Side-chain replacements in a minibinder against a polyketide cyclase/dehydrase

The target is a polyketide cyclase/dehydrase from Halobacteria, possibly one domain of it: MHMASLPQIERTPNGRRLVVDRVVDAGADAVWTVLTDTEQWPEWGPSVSAVRSGDRYIESGSRGEVQVAGGPWVPFEVDTCGDYRWTWRVAEIPATGHAVTPLGEDRSRVAFEIPLLAGGYAIVCRRALDRIATIAENEDLPTR

The starting binder: MSIIEKWAKKFVELYKKNGGNDLFAYDPEFQKEIWSDIVKVVDDEEEREQTLLKIFLLAEKMI

The predicted pose of the binder on its target:
């Protein structure tokens, strides 16, 4: 069982971000599917209780709504999605980035990229990393 | 009390008040207040970012 790392400030294509990551005993494509399958978001997503998405598997420009922490439904839009990384805006505010790095055929690193001012959100993101790992390591994933 | 201890304590209080939820970290008013305090006492931009990181690391340890 791998543990999530301590958060670090790293440079990303979107600028400097607080990054939390962990190693997962699943291949990068399996983890990527968990991250991009909107039907899985309520299972692992921090503060996502439900999803209404135009696309089941997100791509750049995907739109929909998420129910935040059992409360209001707010719009989302996926900004970039590809090459094992995706970013989005929620209620038009830049939200988390998500990335997968292959470490071998059956191992990968999954990361959240958090805007620095929102870095306190790292606590739920570290929990989310554990949930992502559980799903990717132990469940059959739908084929795209 | 240091700015790091001040804000870590405030973060923990909000976290507990919200039932173990840190979604308030995205609240623009929370962000403006914490950043404004950091800017008043830290001049270097890179040190400002490190100060912010230290606050959140300390808050997590206190939880």
């Amino acid at each position: 069982m791998h543990m999530a790392s301590l958060p670090q400030i790293e440079r990303t294509p979107n600028g400097r971000r607080l990054v939390v990551d962990r190693v997962v005993d699943a291949g990068a494509d399996a983890v990527w599917t968990v991250l991009t399958d909107t039907e899985q978001w309520p299972e692992w997503g921090p503060s996502v209780s439900a999803v209404r998405s135009g696309d089941r598997y997100i791509e750049s420009g995907s739109r929909g709504e998420v129910q935040v922490a059992g409360g209001p439904w707010v719009p989302f839009e996926v900004d970039t999605c590809g090459d094992y990384r995706w970013t989005w805006r929620v209620a038009e505010i830049p939200a988390t980035g998500h990335a997968v790095t292959p470490l071998g055929e059956d191992r990968s690193r999954v990361a959240f990229e958090i805007p620095l001012l929102a870095g306190g959100y790292a606590i739920v993101c570290r929990r989310a990393l554990d949930r992502i790992a559980t799903i990717a390591e132990n469940e059959d994933l739908p084929t795209r | 009390m240091s700015i790091i201890e001040k804000w870590a304590k405030k973060f923990v209080e909000l976290y507990k008040k919200n039932g173990g939820n840190d979604l308030f970290a995205y609240d623009p008013e929370f962000q403006k207040e914490i950043w404004s305090d950091i800017v008043k006492v830290v001049d270097d931009e890179e040190e400002r970012e490190q100060t912010l990181l230290k606050i959140f690391l300390l808050a997590e340890k206190m939880i």

All structures and outcomes here are computational predictions, not measurements.

Candidate 1. A25K, in the binder's second helix, is predicted to weaken binding greatly. A25 rests against target A118, G120 and Y121, whereas the lysine variant cannot be placed reliably. This uncharged patch probably offers little to compensate for burying a charge.

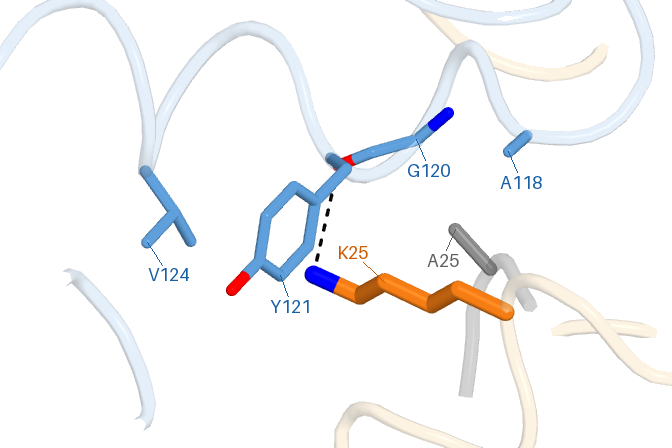
A25K near target A118, G120 and Y121, with the old side chain gray, the new one orange and target residues blue. Here and below, any dashes link polar atoms that lie close in one sampled model; some don't hold up in repeat predictions, and the text doesn't count them.

Candidate 2. L53W, in the fourth helix, underperforms badly in silico. Leucine fits against the target's nonpolar P7, I9 and L18, and with tryptophan the binding arrangement becomes uncertain. The double ring is hydrophobic too, but may be too bulky here.

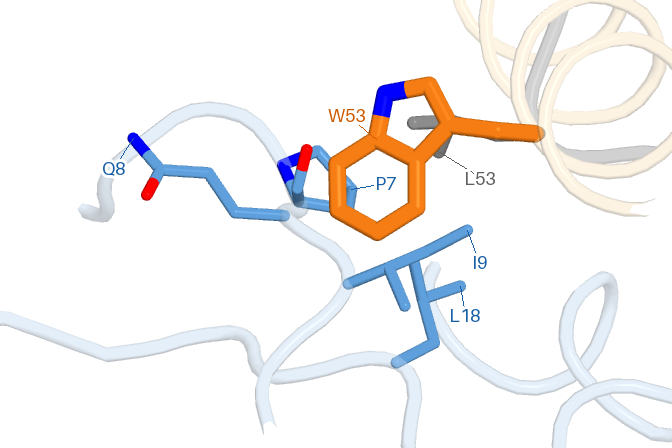
L53W laid onto the earlier design's pose, beside target P7, I9 and L18.

Candidate 3. A25K with E60L is expected to hurt severely, and no dependable complex emerges. Binder E60 ordinarily contacts target I123 and forms a salt bridge with target R126, which leucine cannot do. Since A25K alone is already so damaging, the cost of E60L remains unknown.

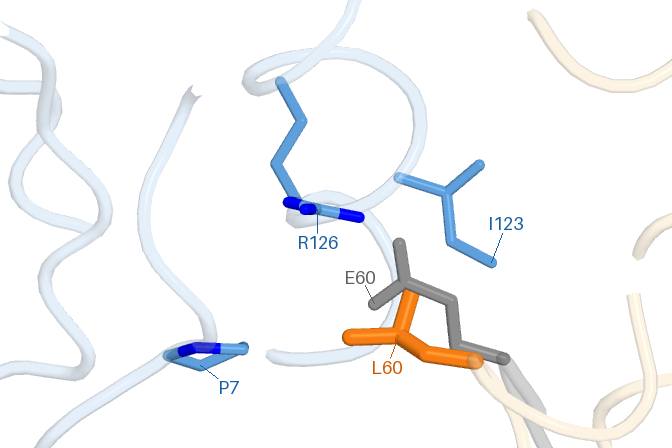
E60L with target P7, I123 and R126.

Candidate 4. Q31L, in the third helix, is predicted to impair binding sharply. Glutamine lies against target L117, so leucine might seem a natural partner, yet the variant has no convincing placement. The polar amide may matter in a way this contact does not reveal.

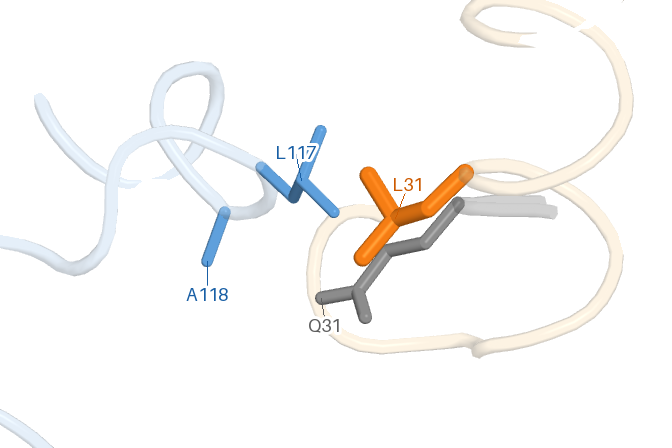
Q31L beside target L117 and A118.

Candidate 5. Q31F underperforms by a wide margin in silico. With a ring replacing the glutamine next to target L117, the binder's position is again unresolved. Hydrophobicity alone does not appear to satisfy this site.

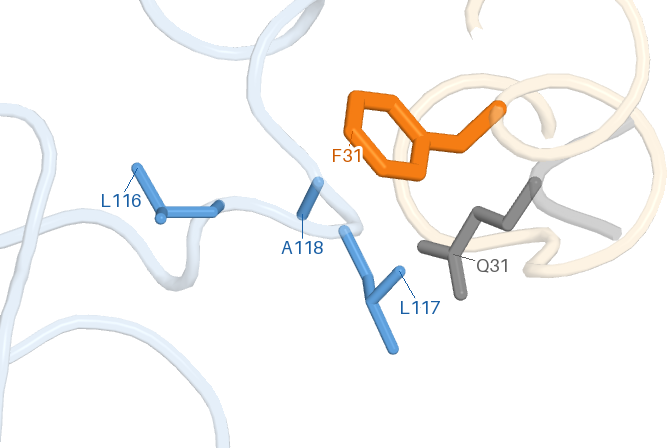
Q31F with target L116, L117 and A118.

Candidate 6. L53P is expected to hurt greatly. The leucine's contacts with target P7, I9 and L18 give way to an uncertain complex. Proline has less reach and lacks the backbone NH used in helical hydrogen bonds, so it may disturb both packing and helix.

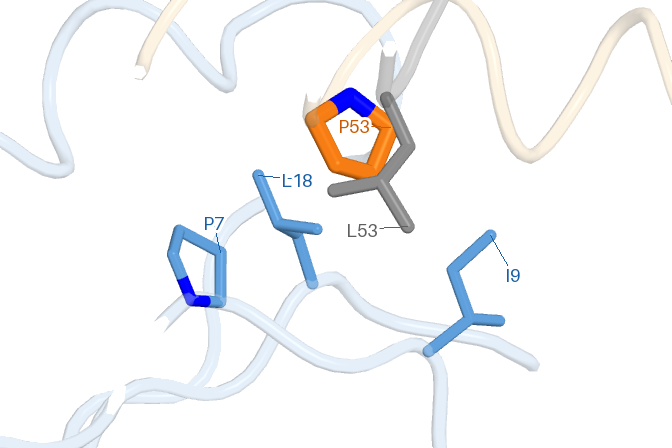
L53P near target P7, I9 and L18.

Candidate 7. A25L with E46T leaves predicted binding about the same, so the starting design remains the current lead. Leucine keeps alanine's contacts with target A118, G120 and Y121, while position 46 has no lasting contact either way. Tolerance of leucine suggests that lysine's problem at 25 is charge more than size.

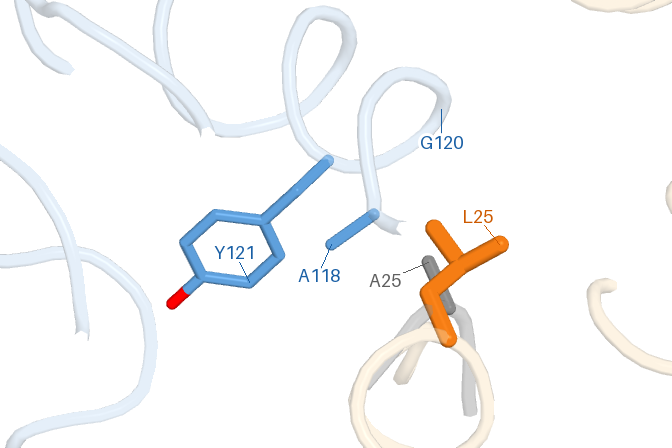
A25L beside target A118, G120 and Y121.

Candidate 8. Y26F, in the second helix, is predicted to strengthen binding greatly and gives the new lead. The ring retains target A95, A118 and Y121 as neighbours and adds P115. Only a hydroxyl is removed, which plausibly lets the ring settle into this largely nonpolar patch without burying a polar group.

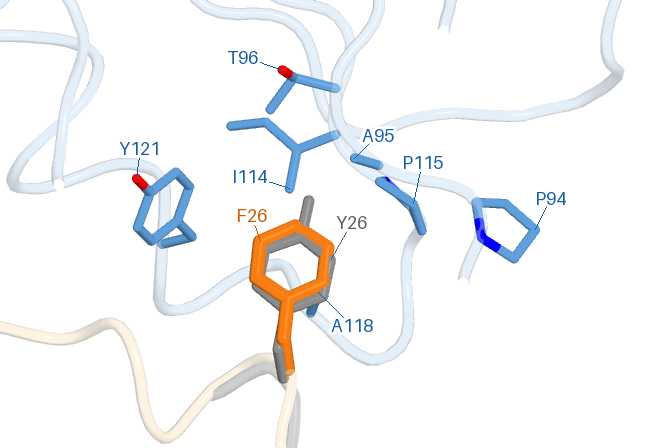
Y26F among target A95, P115, A118 and Y121.

Candidate 9. S2T with G20E is expected to help, and both loop replacements are carried forward. Position 2 has no persistent target contact before or after. G20 grazes target V124 and R127, and E20 grazes only R127. Attraction between glutamate and arginine is conceivable, but the contacts neither explain the gain nor assign it to one replacement.

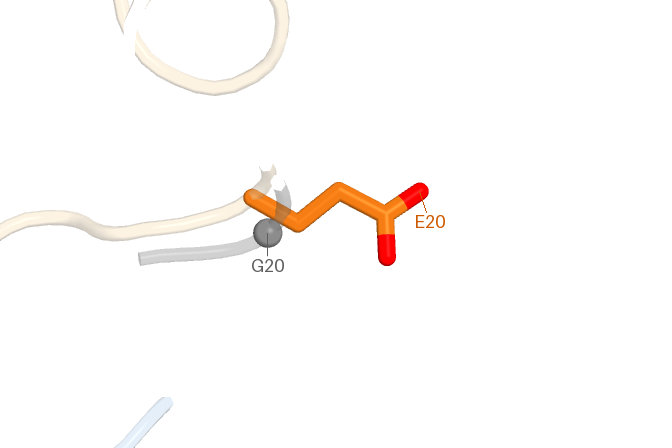
G20E, with no target residue close enough to draw.

Candidate 10. Y15E with Q31I is predicted to weaken binding severely, leaving no trustworthy arrangement. In the current lead, Y15 of the first helix touches target I123 and hydrogen-bonds to target R127, while Q31 meets target L117. Either change could be responsible, though Q31I echoes the earlier hydrophobic replacements there.

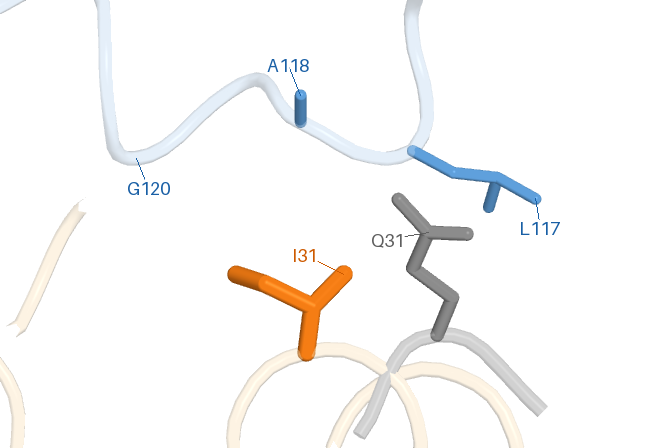
Q31I near target L117, A118 and G120.

Candidate 11. Y15F with F26I heavily underperforms the current lead in silico. F15 lacks the hydroxyl for bonding to target R127 and also loses target I123. I26 keeps target Y121 but gives up A95, P115 and A118, and binder A25 also loses target A118. Both sites shed contacts, so neither can take sole blame.

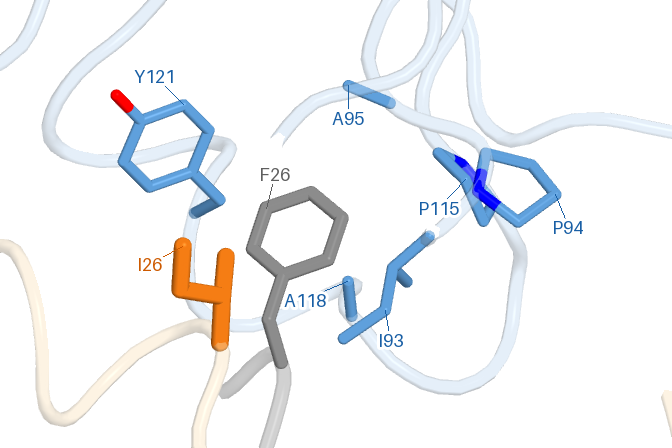
F26I among target A95, P115, A118 and Y121.

Candidate 12. D22P with F30Y is predicted to improve binding, and both join the current lead. P22 keeps target Y121 and V124 but loses aspartate's contact with G120 and its hydrogen bond to the I123 backbone. Y30 brushes target L117, whereas F30 has no regular partner. Elsewhere, binder E49 gains packing against target R16, while binder Y15 loses target I123 and binder A25 loses target G120 and Y121. These mixed shifts do not explain the gain, although proline may suit the beginning of the second helix.

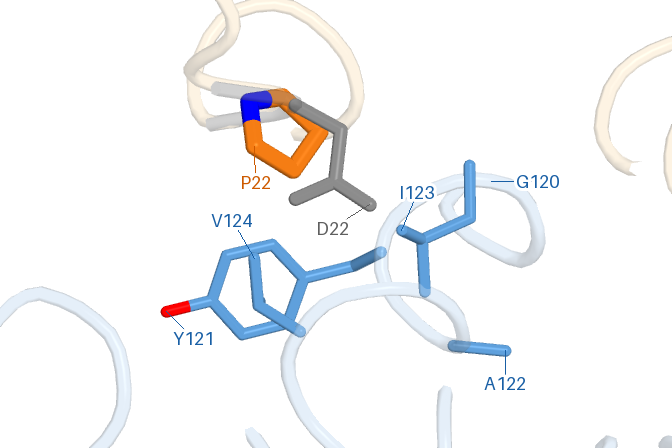
D22P with target G120, Y121, I123 and V124.

Candidate 13. L52Y with L53F is expected to hurt considerably. Y52 stays against target L117 and hydrogen-bonds to its backbone, as binder Q31 now does, but loses target L116. F53 keeps target L18 while losing P7 and I9, and binder E49 and L57 also shed packing. The rings may keep the fourth helix from seating closely, a cost the new hydrogen bonds apparently cannot repay.

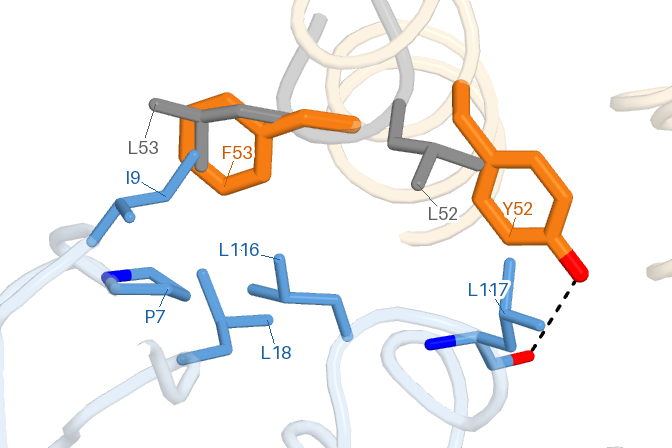
L52Y and L53F with target P7, I9, L18, L116 and L117.

Candidate 14. P22A with Q50K makes little difference in silico and is not kept. Alanine meets target Y121 and V124 as proline does, position 50 still only skims target I9, and binder Y15 regains target I123. Proline's ring therefore seems dispensable.

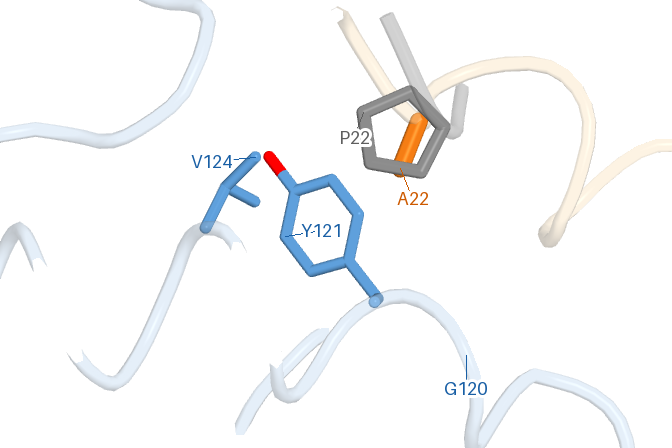
P22A beside target G120, Y121 and V124.

Candidate 15. E49F with L52W is predicted to impair binding greatly. F49 still touches target R16 and L116 but cannot form glutamate's salt bridge to R16. W52 keeps target L117 and trades packing against L116 for a hydrogen bond to its backbone. Binder N21, A25 and Q31 gain contacts, but L53, L57 and E60 lose packing along the fourth helix. Lost charge pairing and added bulk could both contribute.

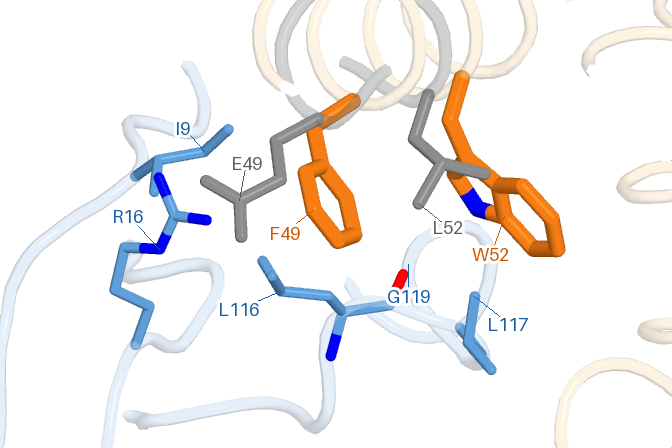
E49F and L52W near target R16, L116 and L117.

Candidate 16. L23K with I63L is expected neither to help nor to hurt, and the current lead stands. L23 sits against target S47, V68 and Y121, whereas lysine only brushes V68 and Y121. Position 63 remains in marginal contact with target I123. The packing at 23 appears to contribute little.

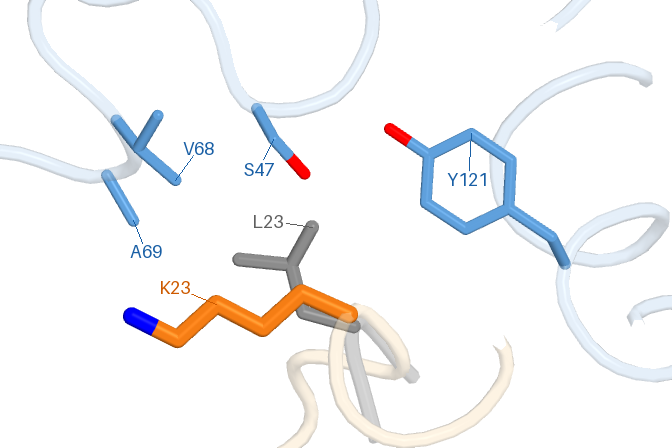
L23K with target S47, V68 and Y121.

Candidate 17. F56T leaves predicted binding essentially unchanged and is not carried forward. Threonine keeps target L18 and G119 but loses G120, and binder L57 loses target L6. Although this position lies in the interface, it does not seem to need a large ring.

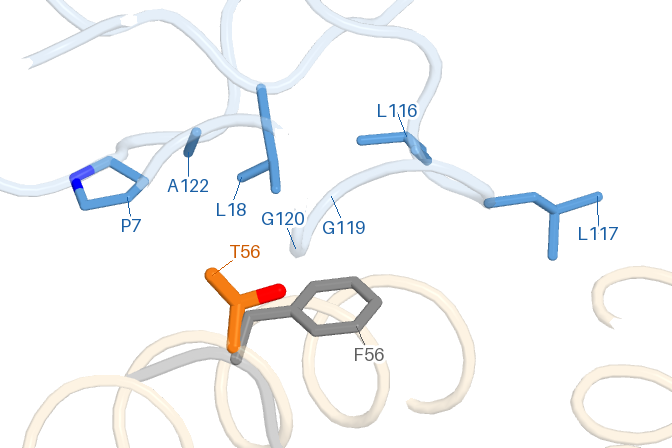
F56T near target L18, G119 and G120.

Candidate 18. F26L with Q31V underperforms severely in silico. V31 preserves the contact with target L117, but L26 holds only target Y121, losing A95, P115 and A118. Binder A25 loses target A118 as well. The resemblance to F26I suggests that branched chains cannot cover the ring's patch, though losing glutamine may also account for the result.

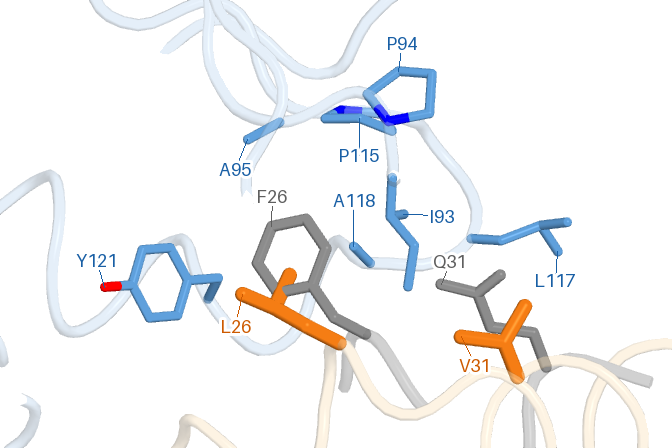
F26L and Q31V with target A95, P115, L117, A118 and Y121.

The best design overall is candidate 12, which carries S2T, G20E, D22P, Y26F and F30Y. It is predicted to bind far better than the start, with a confidently modelled interface.

Its sequence: MTIIEKWAKKFVELYKKNGENPLFAFDPEYQKEIWSDIVKVVDDEEEREQTLLKIFLLAEKMI

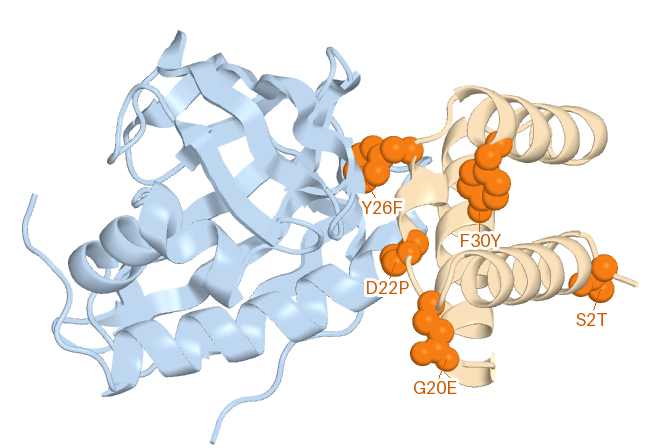
The final complex, with the target pale blue, the binder pale orange and side chains that differ from the start as orange spheres.

The predictions favor a binder that covers the target's P115 to V124 stretch with closely fitting, mostly nonpolar side chains. The clearest preference is phenylalanine at binder position 26, against target A95, P115, A118 and Y121. They also favor glutamine at 31 beside target L117, and leucine at 53 against target P7, I9 and L18. Evidence from paired replacements is less direct, but supports keeping binder L52 against target L116 and L117, binder Y15 hydrogen-bonded to target R127, and binder E49 paired with target R16. Binder E60 forms a similar salt bridge with target R126, though its value is never isolated.

Binder positions 22, 23 and 56 appear more forgiving, and 25 accepts alanine or leucine. The predictions argue against lysine at 25, hydrophobic replacements at 31, and tryptophan or proline at 53. More tentatively, they discourage branched aliphatic chains at 26 and aromatic rings in place of the leucine pair at 52 and 53.